A nanobody against the helical face of an ATP-cone domain-containing protein

This site on an ATP-cone domain-containing protein poses a problem of mixed chemistry. Lysines lie among acidic residues on a largely helical surface that also exposes aromatic and aliphatic side chains. A binder must cover the nonpolar parts while compensating the charged groups for the water they lose.

Target sequence: MPKTVIKKDGRKEPFIKEKIVVSAVKSGASVEVARDIAEKIEEHPKDEIKTLWIRKQVSDELKLHNPDWLKRWYSYDKNVKRLHKYGY

Starting nanobody: QVQLVETGGGSVQAGDSLTLSCAASERISDDYNMGWYRQVPGKEREPVAALWWVTGRANYADSVEGRFTISRDNAKNTMYLRMSSLKPEDTAVYYCAAVDLGSDDPDYYYWGQGTQVTVSS

Predicted starting complex, target first:
Amino acid sequence: MPKTVIKKDGRKEPFIKEKIVVSAVKSGASVEVARDIAEKIEEHPKDEIKTLWIRKQVSDELKLHNPDWLKRWYSYDKNVKRLHKYGY
Amino acid sequence: QVQLVETGGGSVQAGDSLTLSCAASERISDDYNMGWYRQVPGKEREPVAALWWVTGRANYADSVEGRFTISRDNAKNTMYLRMSSLKPEDTAVYYCAAVDLGSDDPDYYYWGQGTQVTVSS
């Protein structure tokens, strides 16, 4: 079960599955889908996981449900630098 | 470089089942994600199912959930897509895909050649 997330620049922060839920909901996913994504990622066997792995799993899951959610996720991620700083 | 080969495509009737196979040329490590995509001529490839290699969790497009099952056989380096209750709208070229998330380019996908699935009314 993850405890720590390794950012792209090598910094470490706590794993907080609610950040995944918020990011998915902001992209248009229902709360139920967003919680399911976060629970699947929480099942990762390692204590430390990379932000890039989390982001890839979220983006892939969003596309599986609805391509419009993926478009919003990329637009939000690309255009809102605070998410890179505070989220996954 | 991993090479992927799909087999098992064909023509079937609506309601039938079909299983696709994707053989990998080398052992797939835990850093890989693998999945199935499909493409209808004139449209973009769309994801169908994904297998998170490190967790073993499967994920499905809404249009196929409950009907399709992705699985793997690590001893054979092979991934499967069991498709049940097939519909004419499932007609497409099916591709298996792999991405090595531990590589220098985790956005680079390896693709198979594709296998045609045709579902008649």

All structures and binding outcomes here are computed predictions, with no measured affinities behind them. Residues are numbered sequentially along each chain, without an antibody numbering scheme. Each round makes substitutions in the baseline, the best nanobody so far, which stays unchanged unless a variant improves on it.

1. Tyrosine goes in place of Trp52, a CDR2 residue that lies against target Lys40, Ile41, Trp53 and Gln57 and hydrogen-bonds to the last. The variant is far less likely to bind, by the model. No reliable pose emerges, perhaps because the smaller ring cannot span the same surface.

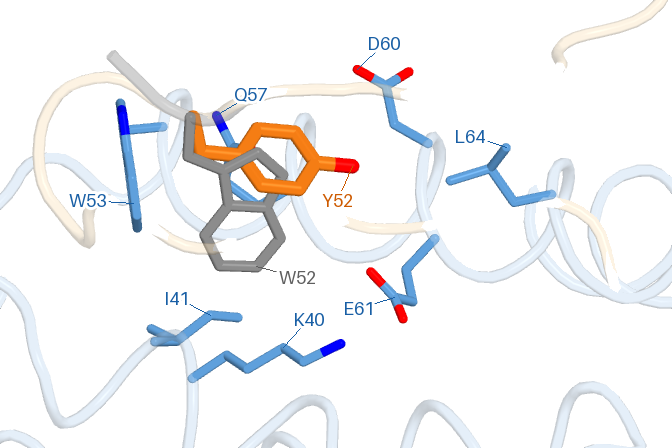
Tyrosine in place of Trp52, overlaid on the baseline pose near target Lys40, Trp53 and Gln57, with the old side chain gray, the new one orange and target residues blue. In every panel, a dashed line is a polar contact in that particular model; the text counts only contacts that most of the models share.

2. CDR2 takes tyrosine in place of both Val54 and Thr55, glutamine in place of Arg57 and tryptophan in place of Ala58. Val54 contacts target His44, Pro45 and Trp53, Arg57 pairs with target Glu43, and the other two only graze the surface. The set is predicted to destabilize the complex greatly. Its geometry becomes uncertain, and three added rings may crowd the loop.

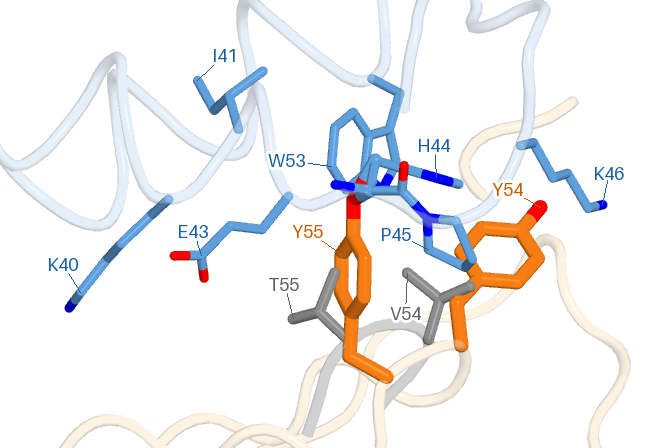
Tyrosines in place of Val54 and Thr55, near target Glu43, His44 and Pro45.

3. Methionine in place of Trp52 exchanges the ring lying between target Lys40 and Trp53 for a flexible chain. This is expected to hurt badly. The nanobody has no dependable placement, suggesting that hydrophobicity alone cannot replace the indole.

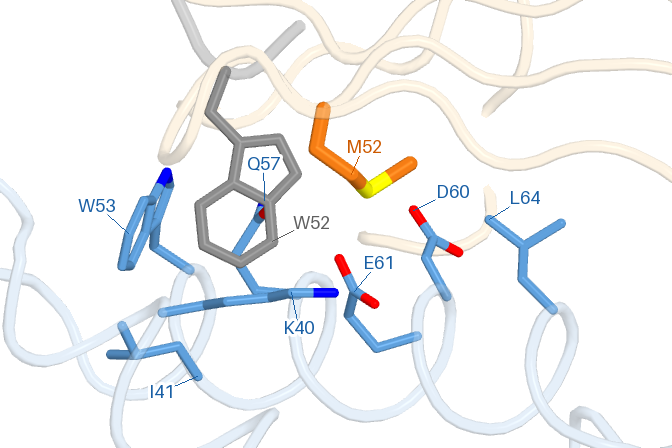
Methionine in place of Trp52, near target Lys40, Ile41 and Trp53.

4. Serine goes in place of Asn59, a CDR2 residue that touches and hydrogen-bonds to target Lys40 and Glu61. The substitution is predicted to stabilize the complex greatly and enters the baseline. Serine keeps both bonds, while binder Trp52 gains a bond to Glu61 and the backbone of binder Ala58 gains one to Lys40. The shorter side chain probably lets the loop settle closer.

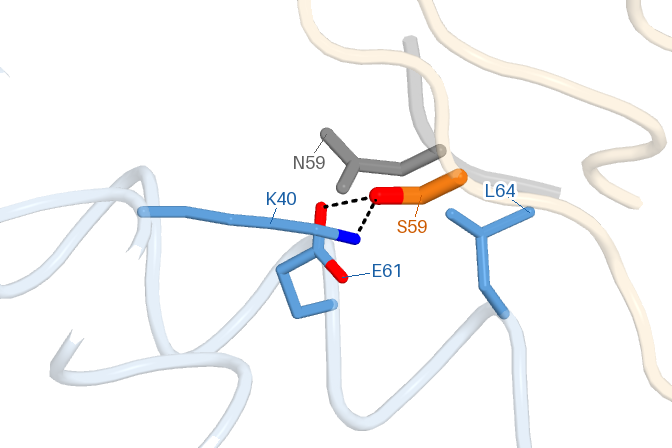
Serine in place of Asn59, near target Lys40, Glu61 and Leu64.

5. This round puts tyrosine in place of Asp31, glycine in place of Ala58, isoleucine in place of Gly102 and glutamate in place of Pro106. Ala58 bonds through its backbone to target Lys40, and the others brush target Lys46, Lys50 and Lys56, respectively. By the model, binding is much less likely. No clear pose remains; altered loop flexibility is a possible cause.

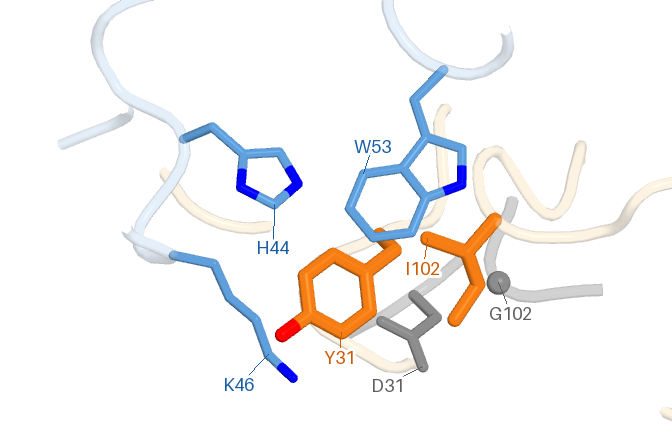
Tyrosine in place of Asp31 and isoleucine in place of Gly102, with target His44, Lys46 and Trp53.

6. Aspartate in place of Ser59 charges the position that bridges target Lys40 and Glu61. A large destabilization is predicted. Aspartate forms a salt bridge with Lys40 and bonds to target His65, but binder Asp62 loses its own bond to His65. The new charge also approaches target Asp36 and Glu61, and repulsion plausibly outweighs the gains.

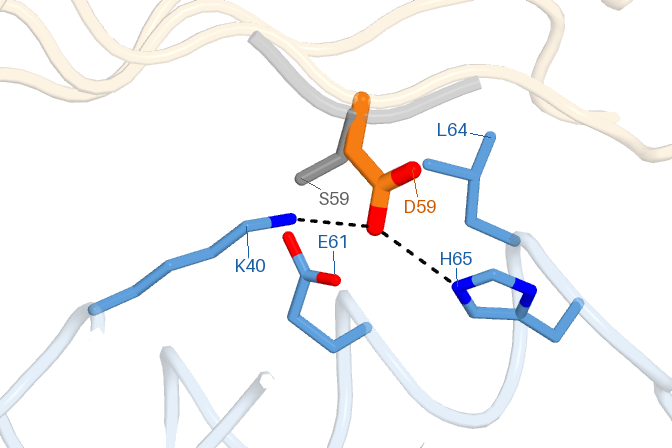
Aspartate in place of Ser59, near target Lys40, Glu61 and His65.

7. CDR2 receives glutamine in place of Trp52, tyrosine in place of Arg57, arginine in place of Ala58 and lysine in place of Ser59. All four originals contact target Lys40, and Arg57 pairs with target Asp36 and Glu43. The combination is expected to hurt severely. It yields no trustworthy pose, possibly because two long cations now crowd Lys40.

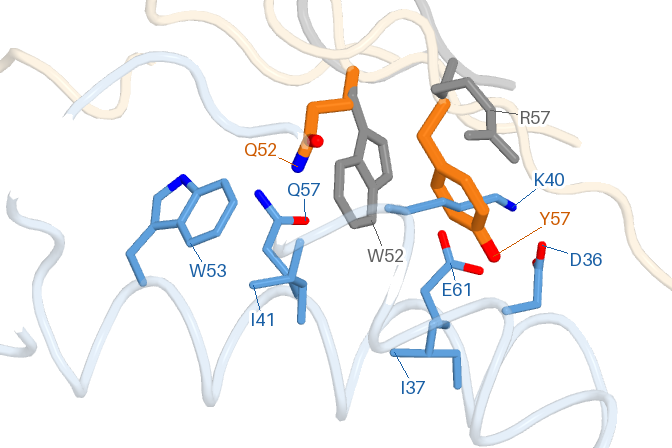
Glutamine in place of Trp52 and tyrosine in place of Arg57, overlaid on the baseline pose near target Asp36, Lys40 and Trp53.

8. Glutamate goes in place of Thr55, which rests on target Glu43, and tyrosine in place of Asp107, a CDR3 salt-bridge partner of target Lys56. The pair is predicted to destabilize the complex strongly. Glu55 finds no lasting contact, and Tyr107 lies against Lys56 without balancing its charge. Either loss could be responsible.

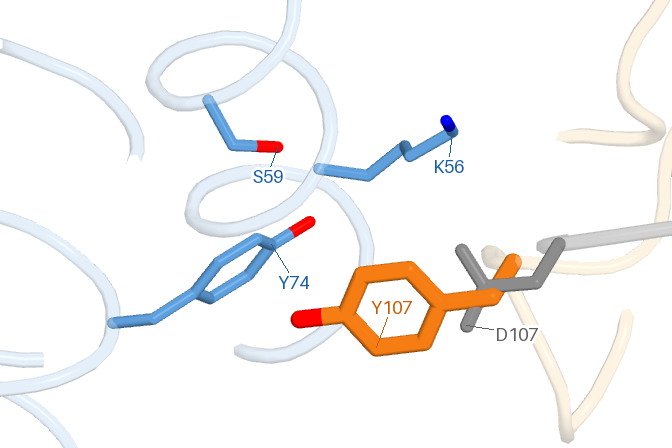
Tyrosine in place of Asp107, near target Lys56, Ser59 and Tyr74.

9. Leucine in place of Thr55, beside target Glu43, accompanies valine in place of Tyr109, which hydrogen-bonds from CDR3 to target Lys56 and Asp60. The model makes this variant far less likely to bind. Its pose is unresolved. Valine cannot supply tyrosine's side-chain bonds, though leucine may also contribute.

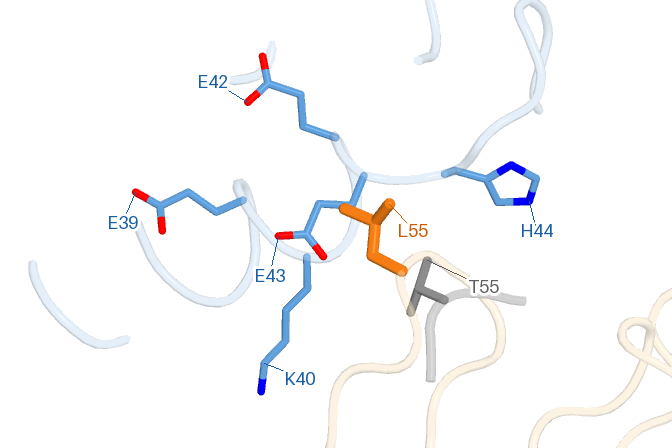
Leucine in place of Thr55, overlaid on the baseline pose near target Lys40, Glu43 and His44.

10. Aspartate in place of Arg57 reverses a charge that pairs with target Asp36 and Glu43 but sits near target Lys40. This is expected to hurt. Aspartate still touches Lys40, but both salt bridges disappear, and its proximity to Glu43 is probably repulsive.

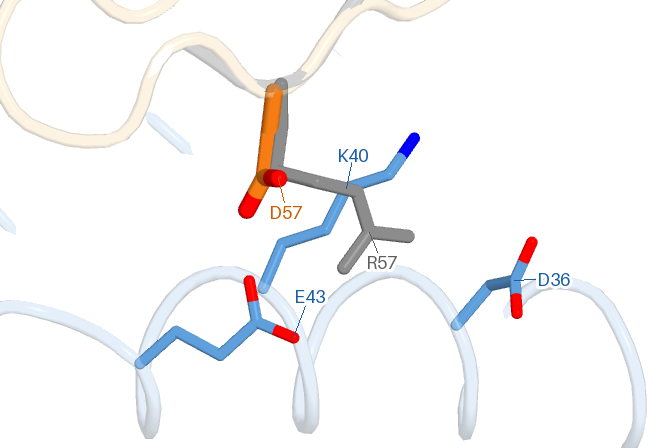
Aspartate in place of Arg57, near target Asp36, Lys40 and Glu43.

11. Isoleucine in place of Val54 adds one carbon against target His44 and Pro45. Predicted binding is essentially unchanged, so the baseline stands. Isoleucine also reaches target Trp53, while binder Arg57 loses its salt bridge to target Asp36, and the two effects may cancel.

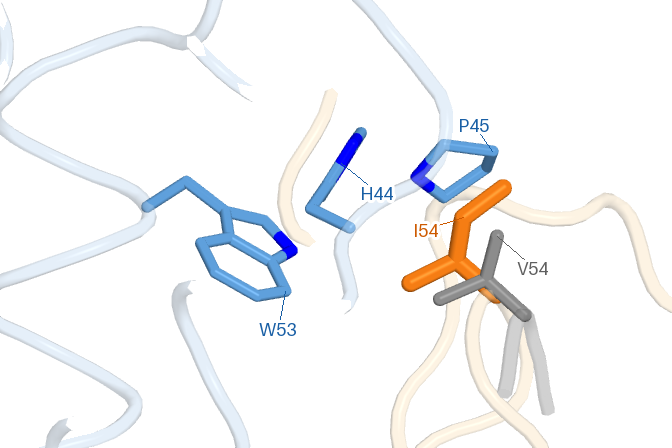
Isoleucine in place of Val54, near target His44, Pro45 and Trp53.

12. Isoleucine in place of Val54, on target His44 and Pro45, returns with isoleucine in place of Pro106, which scarcely reaches target Lys56. The variant is more likely to bind, by the model, and both substitutions are carried forward. Ile54 keeps valine's contacts, and Ile106 settles against target Leu52 and Lys56. Since Ile54 alone is neutral, the gain probably depends on this CDR3 change.

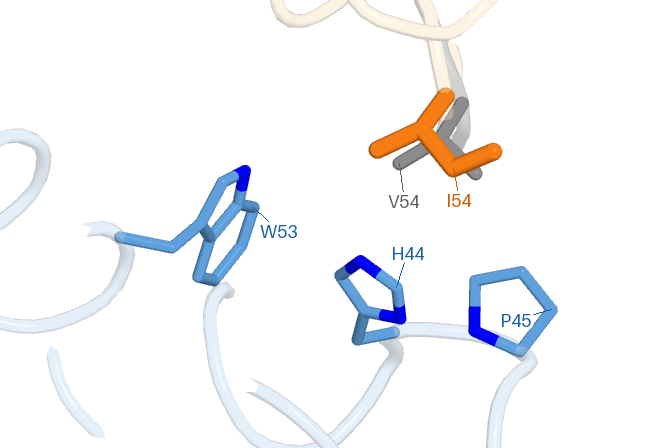
Isoleucine in place of Val54, with target His44, Pro45 and Trp53.

13. The substitutions are tyrosine in place of Trp52, serine in place of Ile54, isoleucine in place of Arg57 and glutamate in place of Val99. The first three originals cover a patch including target Lys40, Glu43, Pro45 and Trp53, whereas Val99 has no steady partner. Together they are predicted to destabilize the complex severely. No convincing pose survives, perhaps because CDR2 gives up too much nonpolar contact.

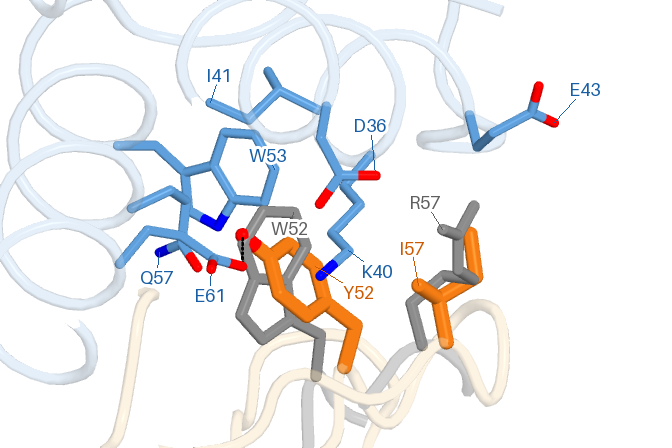
Tyrosine in place of Trp52 and isoleucine in place of Arg57, near target Lys40, Glu43 and Trp53.

14. Glutamine goes in place of Trp52 and isoleucine in place of Arg57, both beside target Lys40. CDR3 takes aspartate in place of the unengaged Val99 and histidine in place of Leu101, which touches target Trp53 and Lys56. The set is expected to help, and all four join the baseline. Gln52 bonds to the backbone of Lys40 and touches Trp53, while Ile57 lies along target Lys40 and Glu43. Asp99 meets Lys56, and His101 covers target Leu52, Trp53 and Lys56. Binder Asn33 and Tyr37 gain bonds to target Asp60 and Lys63, although binder Ile106 loses its earlier packing and Asp107 its salt bridge. Gln52 and Ile57 each appear in an earlier unfavorable set, so the benefit seems to depend on the combination.

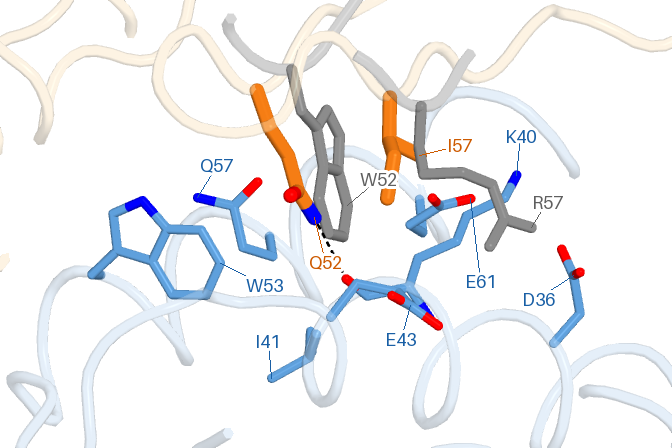
Glutamine in place of Trp52 and isoleucine in place of Arg57, near target Lys40, Glu43 and Trp53.

15. Tyrosine in place of Ile54 brings a ring to the contact with target His44 and Pro45. Binding becomes far less likely, by the model. The nanobody cannot be placed reliably, suggesting that a space suited to valine or isoleucine is too tight for tyrosine.

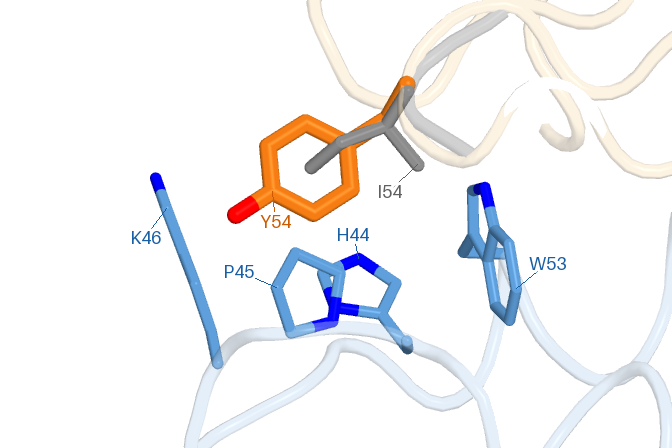
Tyrosine in place of Ile54, overlaid on the baseline pose near target His44, Pro45 and Trp53.

16. Aspartate in place of Ser59 is tried on the present baseline, where serine still bonds to target Lys40 and Glu61. It is again expected to hurt greatly. This time no settled pose appears, and repulsion from Glu61 remains a likely explanation.

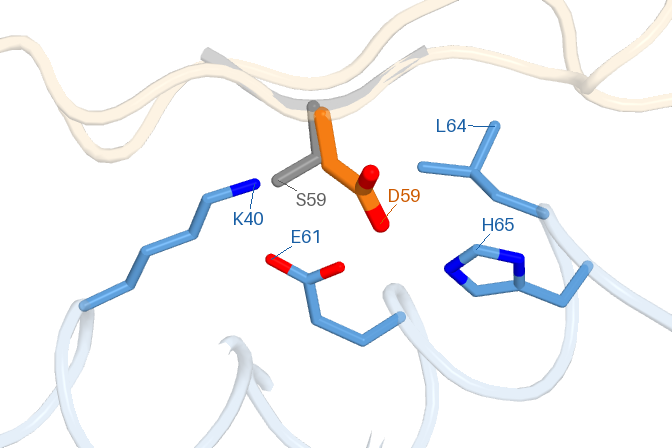
Aspartate in place of Ser59, overlaid on the baseline pose near target Lys40, Glu61 and His65.

17. This round has serine in place of both Asp31 and Ile54, glutamate in place of Asn33 and tyrosine in place of Gln52. In CDR1, Asp31 skims target Lys50 and Trp53, and Asn33 bonds to target Gln57 and Asp60. Gln52 and Ile54 engage target Lys40, Trp53, His44 and Pro45. The predicted destabilization is large. No pose is well defined, and although every variant with Tyr52 fares poorly, its share here is unknown.

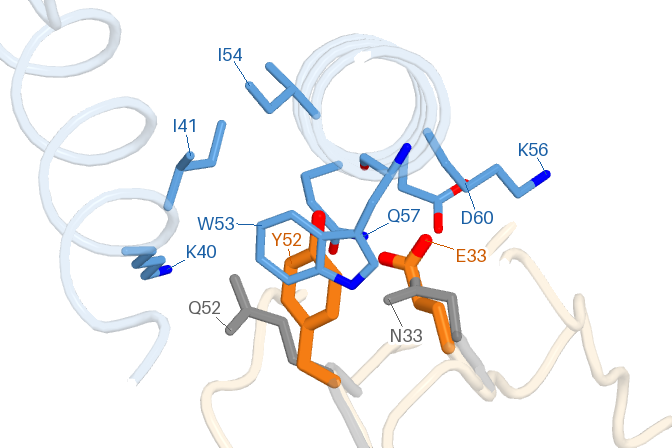
Glutamate in place of Asn33 and tyrosine in place of Gln52, near target Trp53, Gln57 and Asp60.

18. Glutamine goes in place of His101, which covers target Leu52, Trp53 and Lys56. The variant is about as likely to bind, by the model, and is not retained. Gln101 only grazes target Lys50 and Leu52, but a new backbone bond from binder Ile106 to target Lys63 may compensate.

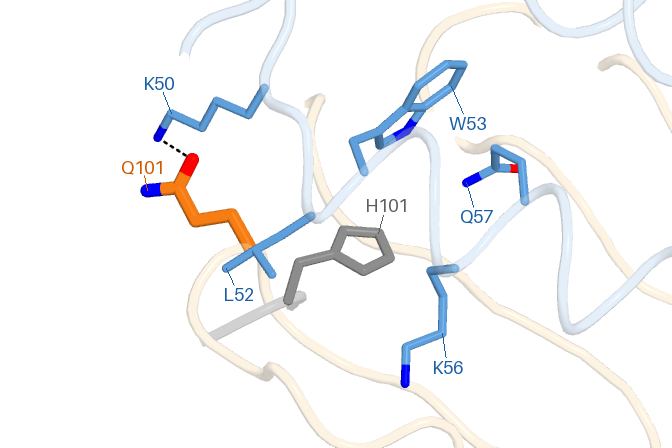
Glutamine in place of His101, near target Leu52, Trp53 and Lys56.

19. The nanobody takes aspartate in place of Asn33, glutamate in place of both Asp99 and Tyr108, and serine in place of Asp104. Asn33, Asp99 and Tyr108 touch target Lys56, with Asn33 and Tyr108 also bonding to target Asp60, while Asp104 pairs with target Lys8, Arg55 and Lys78. The set is predicted to destabilize the complex greatly. It leaves no credible pose, plausibly because acids gather near Asp60 while the salt bridges of Asp104 vanish.

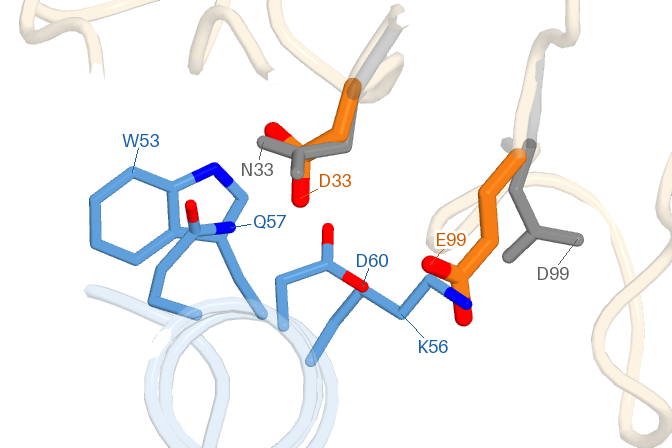
Aspartate in place of Asn33 and glutamate in place of Asp99, near target Lys56, Gln57 and Asp60.

The best design overall comes from round 14 and carries Gln52, Ile54, Ile57, Ser59, Asp99, His101 and Ile106. Its interface is predicted with confidence, and by the model it is far more likely to bind than the starting nanobody.

Final sequence: QVQLVETGGGSVQAGDSLTLSCAASERISDDYNMGWYRQVPGKEREPVAALQWITGIASYADSVEGRFTISRDNAKNTMYLRMSSLKPEDTAVYYCAADDHGSDDIDYYYWGQGTQVTVSS

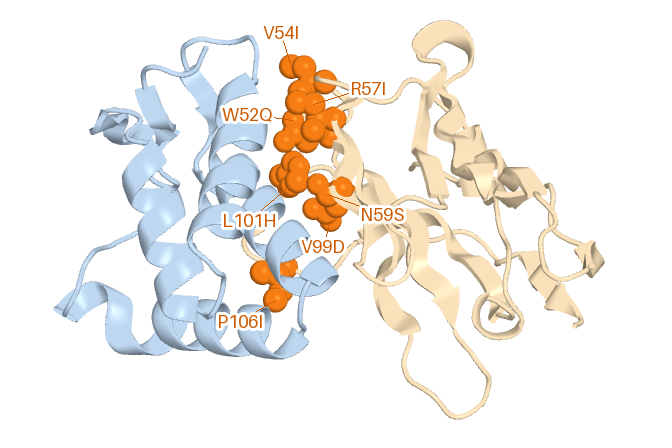
The final complex, with the target pale blue, the binder pale orange and side chains that differ from the start as orange spheres.

In CDR2, the predictions most clearly favor a small, neutral hydrogen-bonding residue at binder position 59, between target Lys40 and Glu61. Position 54 suits valine or isoleucine against target His44 and Pro45. Positions 52 and 57 accept tryptophan and arginine, or glutamine and isoleucine when accompanied by Asp99 and His101.

Elsewhere, the favored design surrounds target Lys56 with binder Asn33, Asp99, His101 and Tyr108, though position 101 also tolerates glutamine. Neutral Asn33 and Tyr108 bond to target Asp60, acidic Asp104 meets target Lys8, Arg55 and Lys78, and nonpolar Ile106 rests on target Ser59, Leu70 and Tyr74. Framework residues Tyr37, Pro47 and Asp62 extend the interface along target Lys63 to His65. Most of these contacts are not tested singly.

The predictions argue against tyrosine at binder position 52 or 54, methionine in place of Trp52, and aspartate at 57 or 59. Target Lys40 appears to invite an acidic partner, but it is flanked by the target's own carboxylates, and the favored design meets it with neutral side chains and backbone.